# Tuning a minibinder against a protein adenylyltransferase

The target was a protein adenylyltransferase.

Target sequence: MATEDISTRLAQLKPKLEQEYPISELGIFGSYARGEQQPDSDLDILVAFDKPVTLFDLVRLENELTEELGIEVDLVTKDSLKPRVESRVRDDLVML

Starting binder sequence: SNEERLEEIEEELEEVFDEIEDESPEEQAEILKDFFERKFEELGLEKFEDFVSVEMLLKLIRKYSRKRFIRLLMMMVRTIMRMQ

Structure prediction before any mutation:
Amino acid sequence: MATEDISTRLAQLKPKLEQEYPISELGIFGSYARGEQQPDSDLDILVAFDKPVTLFDLVRLENELTEELGIEVDLVTKDSLKPRVESRVRDDLVML
Amino acid sequence: SNEERLEEIEEELEEVFDEIEDESPEEQAEILKDFFERKFEELGLEKFEDFVSVEMLLKLIRKYSRKRFIRLLMMMVRTIMRMQ
């Protein structure tokens, strides 16, 4: 699936997700953002929250995104990025 | 710093998983709950049980690889620490 199609679908999902979760940022990074994905590549999604979330929320969100997009989603919170990795993520990032 | 503290928590969590590898999933969930309750208290955070139940820990132990489960836990902890 092309990056632009995934970005469009994720942008269409974003309003619903924002009603269910305290999401402040949502974006795509990694191989899909660079157009270098392979058929078995996970979709790297960056998320930020403006309120604390439960473990259940994280699991549910990741599973919901996988189901809706039809691609295994690797959900990564902005706060979990180490400085070196954060720089590379920011270079790739397709923010929605 | 918070980052150093988070790295220490993650290392300790890995050690806990190594120690409890042979325990039943139910025992593992209880031990993990106790570990995080102590950590949250030490850090002056809200109660861990407000964010995770033993029942949820048990579900995730059964469903996910150790690596993915630890990552999910640490993502939650980091978000909580940033907002406190």
């Amino acid at each position: 699936m092309a990056t632009e199609d995934i970005s469009t679908r994720l942008a269409q999902l974003k309003p619903k997700l924002e009603q269910e979760y305290p999401i402040s940022e949502l974006g795509i990074f990694g191989s899909y953002a660079r157009g270098e994905q392979q058929p078995d590549s996970d979709l790297d999604i960056l998320v930020a929250f403006d309120k604390p979330v439960t473990l259940f929320d994280l699991v549910r969100l990741e599973n919901e995104l996988t189901e809706e997009l039809g691609i295994e989603v690797d959900l990564v919170t902005k706060d979990s990025l180490k400085p070196r990795v954060e720089s590379r993520v920011r270079d790739d990032l397709v923010m929605l | 710093s918070n980052e150093e503290r988070l790295e220490e928590i993650e290392e300790e969590l890995e050690e806990v998983f190594d120690e409890i590898e042979d325990e039943s999933p139910e025992e593992q969930a209880e031990i993990l709950k106790d570990f995080f309750e102590r950590k949250f208290e030490e850090l002056g955070l809200e109660k861990f049980e407000d964010f995770v139940s033993v029942e949820m820990l048990l579900k995730l132990i059964r469903k996910y690889s150790r690596k993915r489960f630890i990552r999910l836990l640490m993502m939650m902890v980091r978000t909580i620490m940033r907002m406190q």

Every structure described here, and every rise, fall or lack of change in binding, was computed rather than measured.

## The acidic patch at E62 and D74 and its hydrophobic neighbors

The first variant carried R68K, in helix 4 of the binder, and computed binding went up. Lysine formed a salt bridge with target E62, just as arginine had. Elsewhere, binder Y64 lost a hydrogen bond to target N63, and binder M75 lost contact with target L75. These contacts did not explain the gain. The variant became the baseline, the design on which subsequent mutations were made.

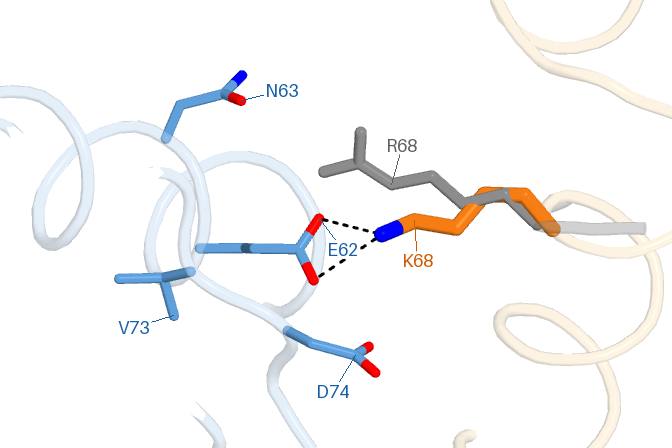
R68K, with the old side chain in gray, the new one in orange, and target E62, N63, V73 and D74 in blue. The close-ups each come from a single predicted structure, whose polar contacts are dashed; a bond that most other predictions lack is treated as absent in the text.

R71K, a turn along the same helix, left predicted affinity about the same. Arginine had paired with target E62 and D74 and hydrogen-bonded to the backbone of target L75. Lysine kept the links to D74 and L75, while binder M75 and T79 gained contacts with target L58 and F49, respectively. The bridge to E62 thus seemed dispensable or easily offset. The baseline kept R71.

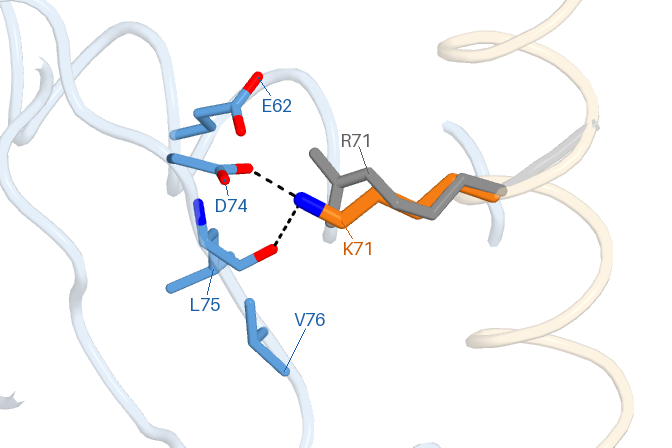
R71K beside target E62, D74, L75 and V76.

Together, F51W and L72E were predicted to impair binding severely, and the variant could not be placed reliably on the target. Binder F51, in a loop, had rested against target P52 and T54 and shared a backbone hydrogen bond with target L55. Binder L72, in helix 4, had grazed target L55, L58 and V59. Either the larger ring or a charge beside those hydrophobic residues could have been responsible. Neither mutation was kept.

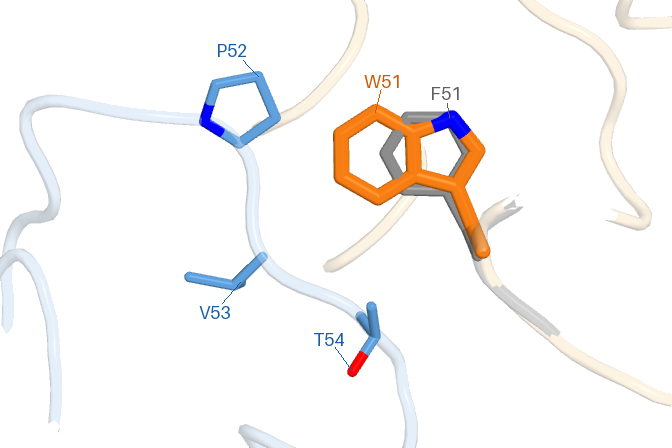
F51W, with the variant laid onto the earlier design's pose, near target P52, V53 and T54.

With M56R, in binder helix 3, computed binding went down. Methionine had lain against target L55, F56 and V59, whereas the arginine variant had no dependable binding mode. This nonpolar patch probably offered nothing to repay the cost of taking a charged group out of water, and M56 stayed.

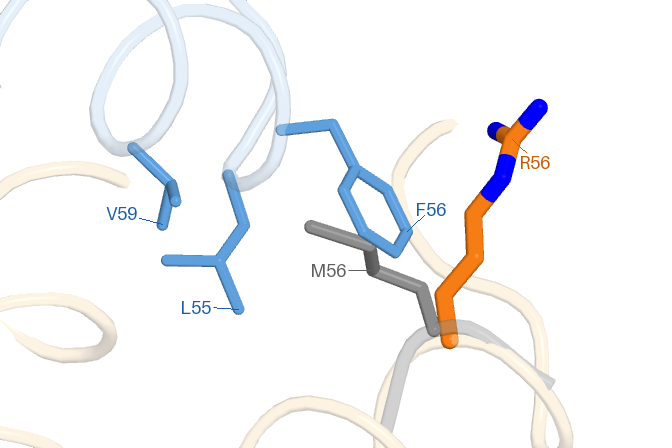
M56R facing target L55, F56 and V59.

The binder mutation L72K gave a lower predicted affinity. In place of leucine's faint hydrophobic contacts, lysine made salt bridges with target E62 and D74 and a hydrogen bond to the target L75 backbone. Binder K63 and Y64 also gained hydrogen bonds, but binder F51 lost target P52, and binder R71 lost target E62. Another positive charge may have competed for acids that binder K68 and R71 already served. The baseline was unchanged.

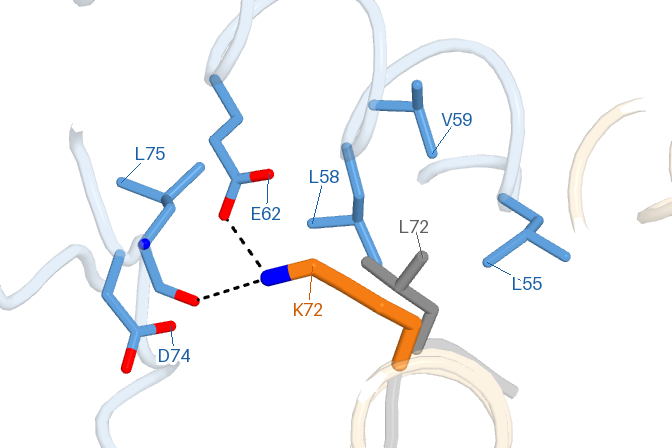
L72K among target L55, L58, V59, E62, D74 and L75.

## Around target L55 and the stretch from F49 to P52

V52T, in the binder loop next to F51, was predicted to improve binding. Threonine resembles valine in shape but replaces a methyl group with a hydroxyl, and it kept the contact with target L55. Binder T79 newly touched target V53 and hydrogen-bonded to its backbone, while binder R71 gave up its bridge to target E62. The benefit may have come from a subtle reseating of the binder. T52 joined K68 in the baseline.

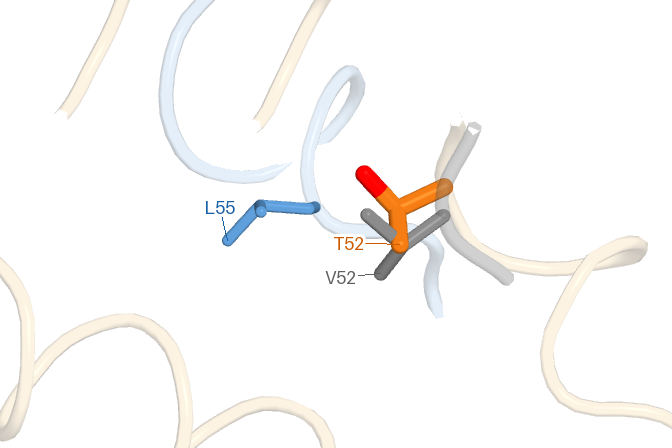
V52T next to target L55.

The next variant combined R82Q and M83Q at the end of binder helix 4, and computed binding fell. R82 had made a salt bridge with target D79 and a hydrogen bond to the target F49 backbone, whereas Q82 merely touched D79. Q83 took over the bond to F49 and stayed against target K51 and P52, but lacked methionine's contact with target D50. Losing either the charge pair or the nonpolar side chain could have mattered, and both mutations were dropped.

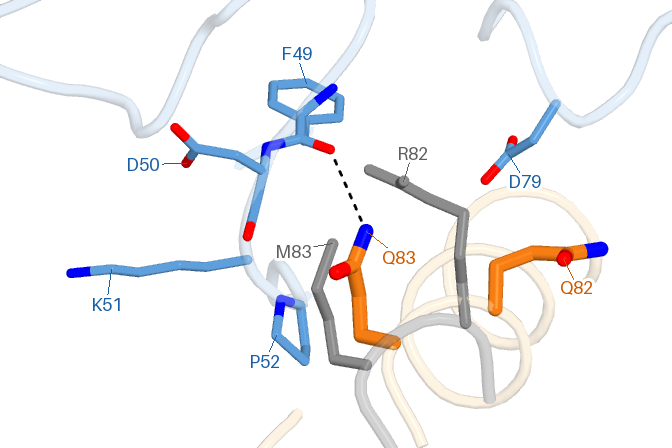
R82Q and M83Q with target F49, D50, K51, P52 and D79.

## The target helix from L55 to N63 and the nearby strand

L72K was then made on the baseline containing T52, and predicted affinity was again lower. Lysine reached target E62, D74 and the L75 backbone as before. This time binder M76 lost target T54, and binder R78 and T79 lost hydrogen bonds to the backbones of target D79 and V53. In both settings, the new salt bridges came with losses elsewhere, which suggested that leucine better suited the interface as a whole. L72 was retained.

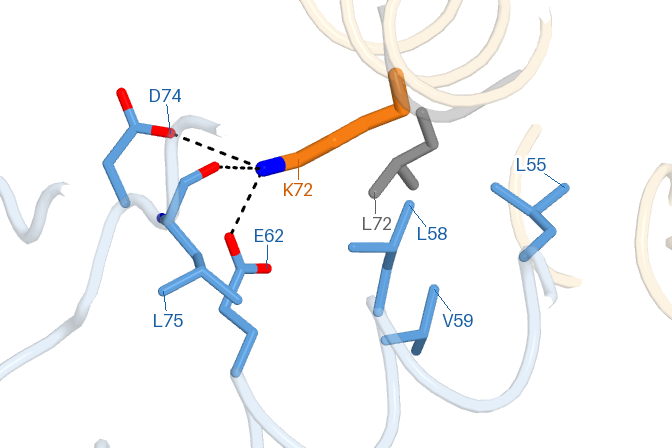
L72K surrounded by target L55, L58, V59, E62, D74 and L75.

Pairing R71P with I80V sent computed binding sharply down, and no credible complex emerged. Binder R71 had formed a salt bridge with target D74, while binder I80 had only brushed target P52. Proline removed the charge and, lacking a backbone amide hydrogen, probably disrupted helix 4. That made it the likelier cause, although the two mutations were not separated. Both were discarded.

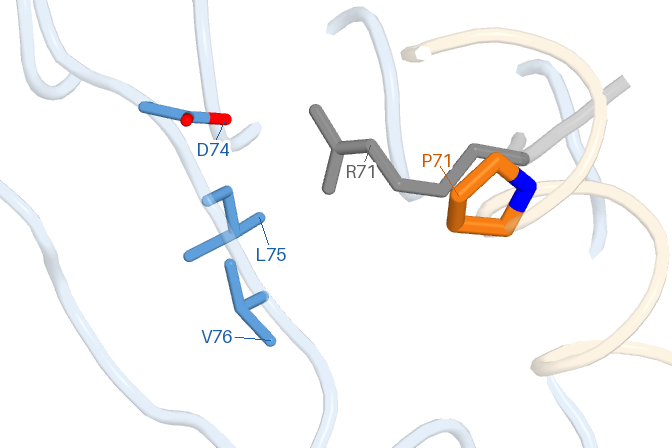
R71P opposite target D74, L75 and V76.

M56Y, in binder helix 3, raised predicted affinity. Tyrosine lay against target L55 and F56, the same residues that methionine touched in this baseline, so no new partner accounted for the gain. A broad aromatic ring may have covered the patch more snugly than a flexible methionine, without the charge that arginine had brought. Y56 was carried forward with T52 and K68.

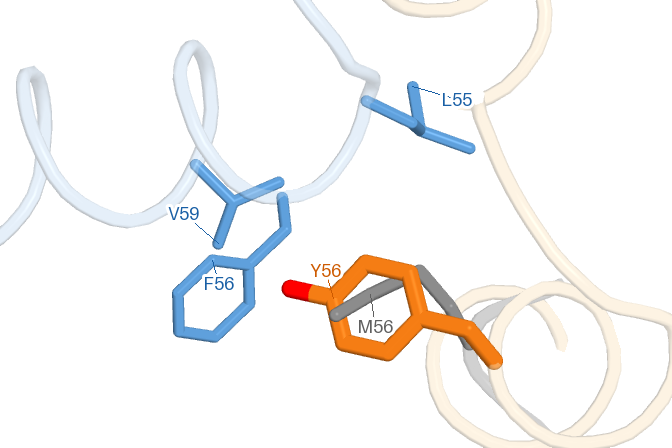
M56Y alongside target L55, F56 and V59.

Farther along helix 3, K63W was predicted to impair binding greatly. Binder K63 had made only glancing contact with target N63, yet with tryptophan the binder's placement became uncertain. So slight a contact did not explain the drop, though the bulky ring may have been hard to fit, or the lost charge may have mattered. K63 remained.

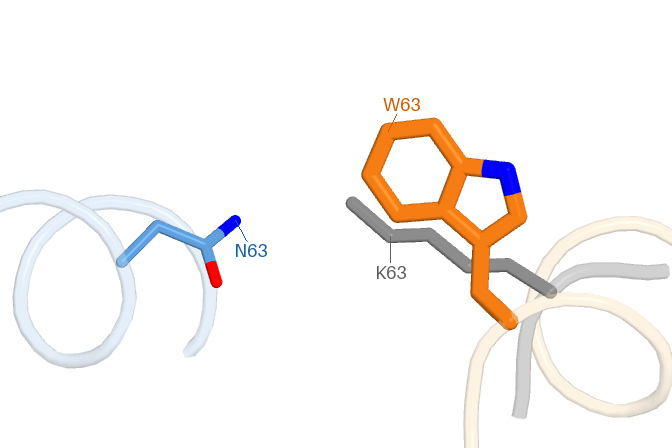
K63W near target N63.

## The target's P52 loop, D79 region and the surface between

A variant with F51N and R78D had a much lower predicted affinity. Binder N51 scarcely reached target T54, and both the contact with target P52 and the backbone hydrogen bond with target L55 disappeared. In helix 4, binder R78 had touched target D79 and S80 and hydrogen-bonded to the D79 backbone. Aspartate lost that bond and set a negative charge beside the acidic D79. Poorer packing and repulsion were both plausible causes, and the variant was set aside.

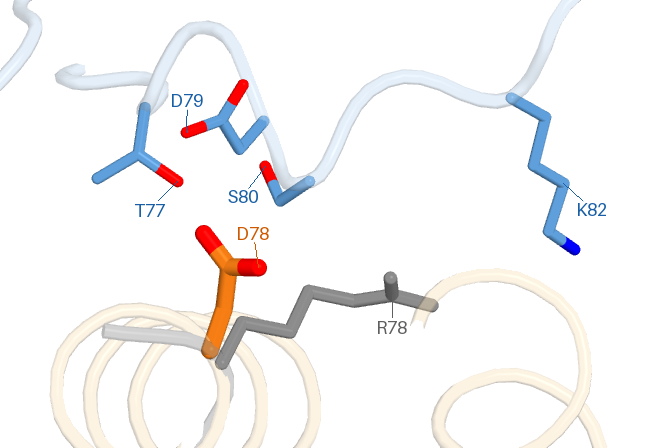
R78D with target T77, D79, S80 and K82.

When L57F was combined with K68R, computed binding dropped steeply, leaving no trustworthy model of the complex. Binder L57, in helix 3, had just skimmed target L55, and binder K68 had paired with target E62 and D74. Restoring arginine undid an earlier favorable mutation, while phenylalanine might have crowded the binder's own packing. Their shares of the loss were unclear, and neither was adopted.

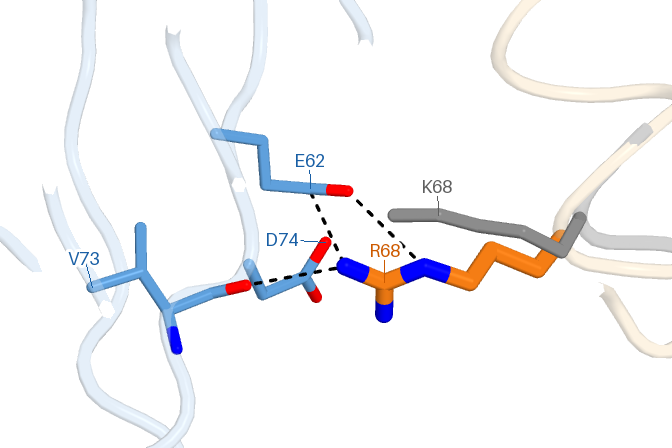
K68R beside target E62, V73 and D74.

On its own, F51P was predicted to impair binding. Proline still touched target T54 but lost target P52 and the backbone hydrogen bond with target L55. Binder T52 and Y56 also slipped off L55, although binder L73 gained contact with it. Proline restricts the backbone and cannot donate a hydrogen bond, so it probably kept this binder loop from lying properly along the target. The baseline kept F51.

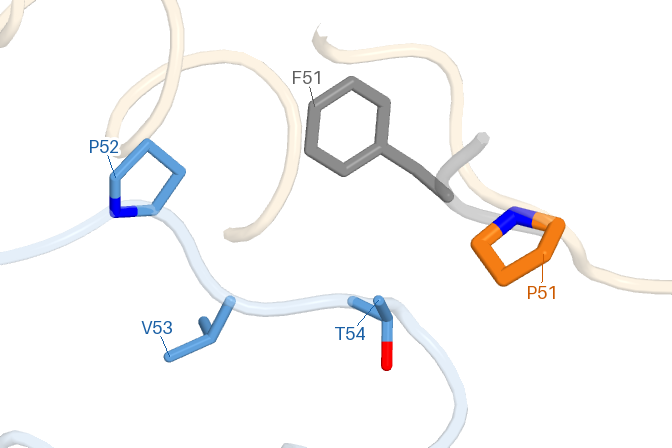
F51P against target P52, V53 and T54.

The adjacent helix 3 mutations Y56F and L57T lowered predicted affinity substantially. The new phenylalanine kept tyrosine's contacts with target L55 and F56, while binder T57 had no consistent partner on the target. The binder loop rearranged: it made some new contacts, but F51 lost target P52, T54 and its backbone bond with target L55. Binder L57 may have supported that loop, although a role for the tyrosine hydroxyl could not be excluded. Both mutations were left behind.

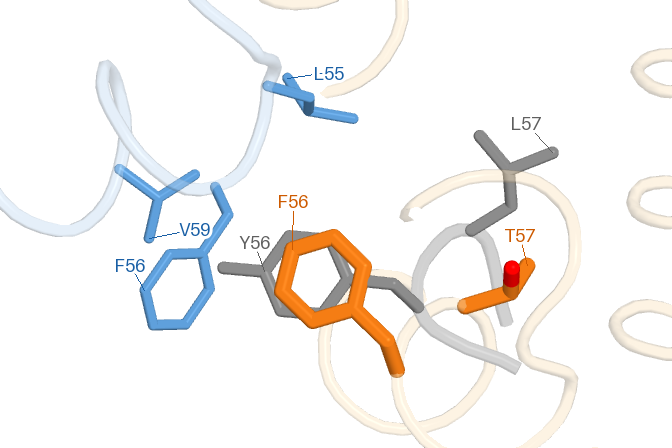
Y56F and L57T near target L55, F56 and V59.

At the binder's C terminus, R82D with Q84V drove computed binding far down. Aspartate replaced the salt bridge to target D79 with two neighboring negative charges, and the hydrogen bond to the target F49 backbone vanished. Neither glutamine nor valine at position 84 engaged the target consistently, so the charge reversal was the more likely cause. The baseline stood.

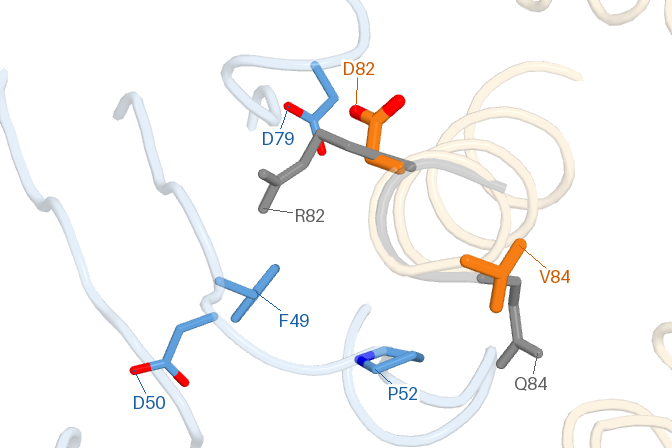
R82D and Q84V with target F49, D50, P52 and D79.

F51Y together with R78M gave a lower predicted affinity. Binder Y51 preserved phenylalanine's contacts, including the backbone bond, and added target V53. Binder M78 still touched target D79 and S80 but lost the hydrogen bond to the D79 backbone, and binder R82 lost its bond to target F49. Those losses or an awkwardly placed tyrosine hydroxyl might have contributed, but the contacts gave no clear answer. Neither mutation was retained.

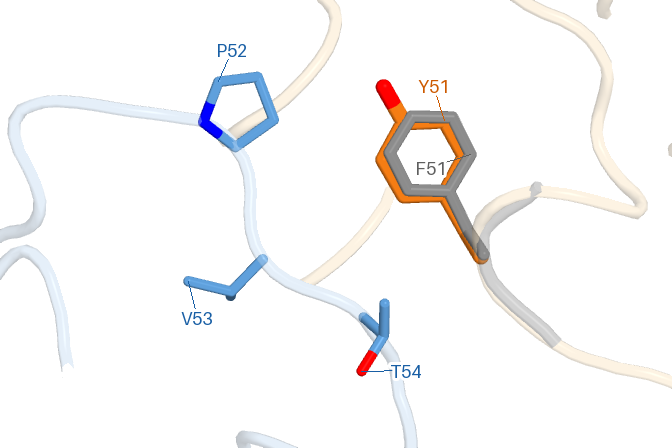
F51Y alongside target P52, V53 and T54.

With R78A and M83I, both in binder helix 4, computed binding went up. Alanine stayed against target D79 and S80, giving up arginine's hydrogen bond but also removing a positive charge near target K82. Isoleucine kept methionine's contacts with target D50, K51 and P52, and binder M75 gained target S80. Relief of repulsion was unlikely to be the whole story, since the R78M variant had also removed that charge. Alanine's small size and preference for helices, or isoleucine's more rigid shape, may have helped. Both mutations entered the baseline.

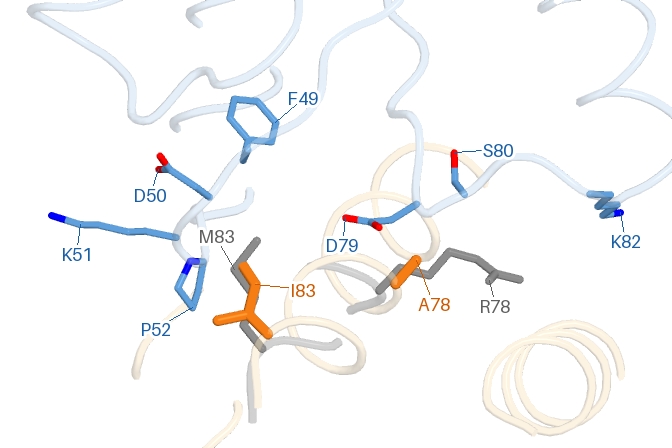
R78A and M83I among target F49, D50, K51, P52, D79, S80 and K82.

T52Y combined with Y56T was predicted to impair binding markedly. Binder Y52 touched target L55 as threonine had, gaining no partner for its extra bulk, while binder T56 hardly reached target L55 and F56. Uncovering that hydrophobic patch was a plausible cause, though strain from the larger loop residue could have added to it. The variant was not kept.

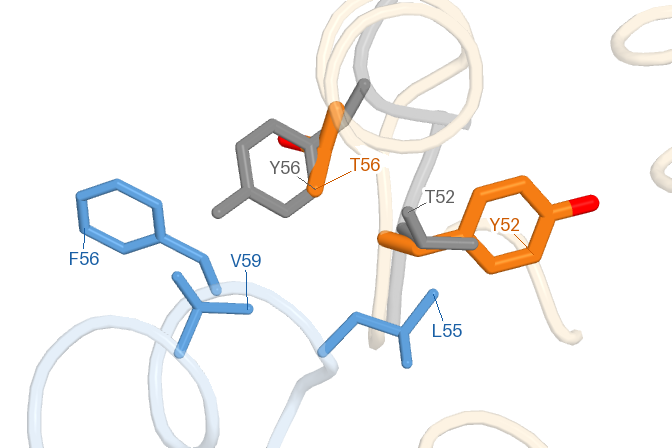
T52Y and Y56T facing target L55, F56 and V59.

## The whole interface

The best design carried V52T, M56Y, R68K, R78A and M83I. Its predicted affinity was much higher than that of the starting binder, and its interface was modelled with confidence.

Final binder sequence: SNEERLEEIEEELEEVFDEIEDESPEEQAEILKDFFERKFEELGLEKFEDFTSVEYLLKLIRKYSRKKFIRLLMMMVATIMRIQ

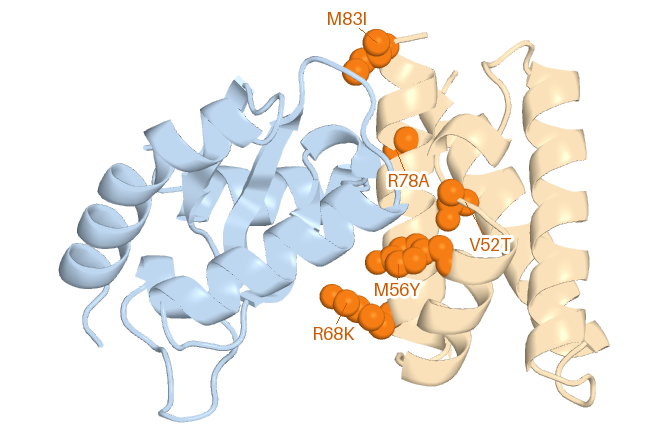
The final complex, with the target in pale blue, the binder in pale orange and the side chains that differ from the start as orange spheres.

The predictions favored a binder that covered target L55, F56 and V59 with largely nonpolar side chains: tyrosine at 56, supported by L60, L72, L73 and M76. In the binder loop, they preferred threonine at 52 and phenylalanine at 51, which lay against target P52 and bonded through its backbone to target L55. Around this center they favored positive charges matched to target acids, with binder K68 at E62, arginine or lysine at 71 facing D74, and binder R82 at D79. A small alanine at 78 and a hydrophobic isoleucine at 83 were favored as a pair.

They disfavored arginine at binder position 56, lysine at 72 despite its extra salt bridges, proline at 51 and tryptophan at 63. With less certainty, because these mutations came in pairs, they also argued against acidic side chains near target D79, proline within helix 4, a short polar residue at 56 and replacement of binder L57.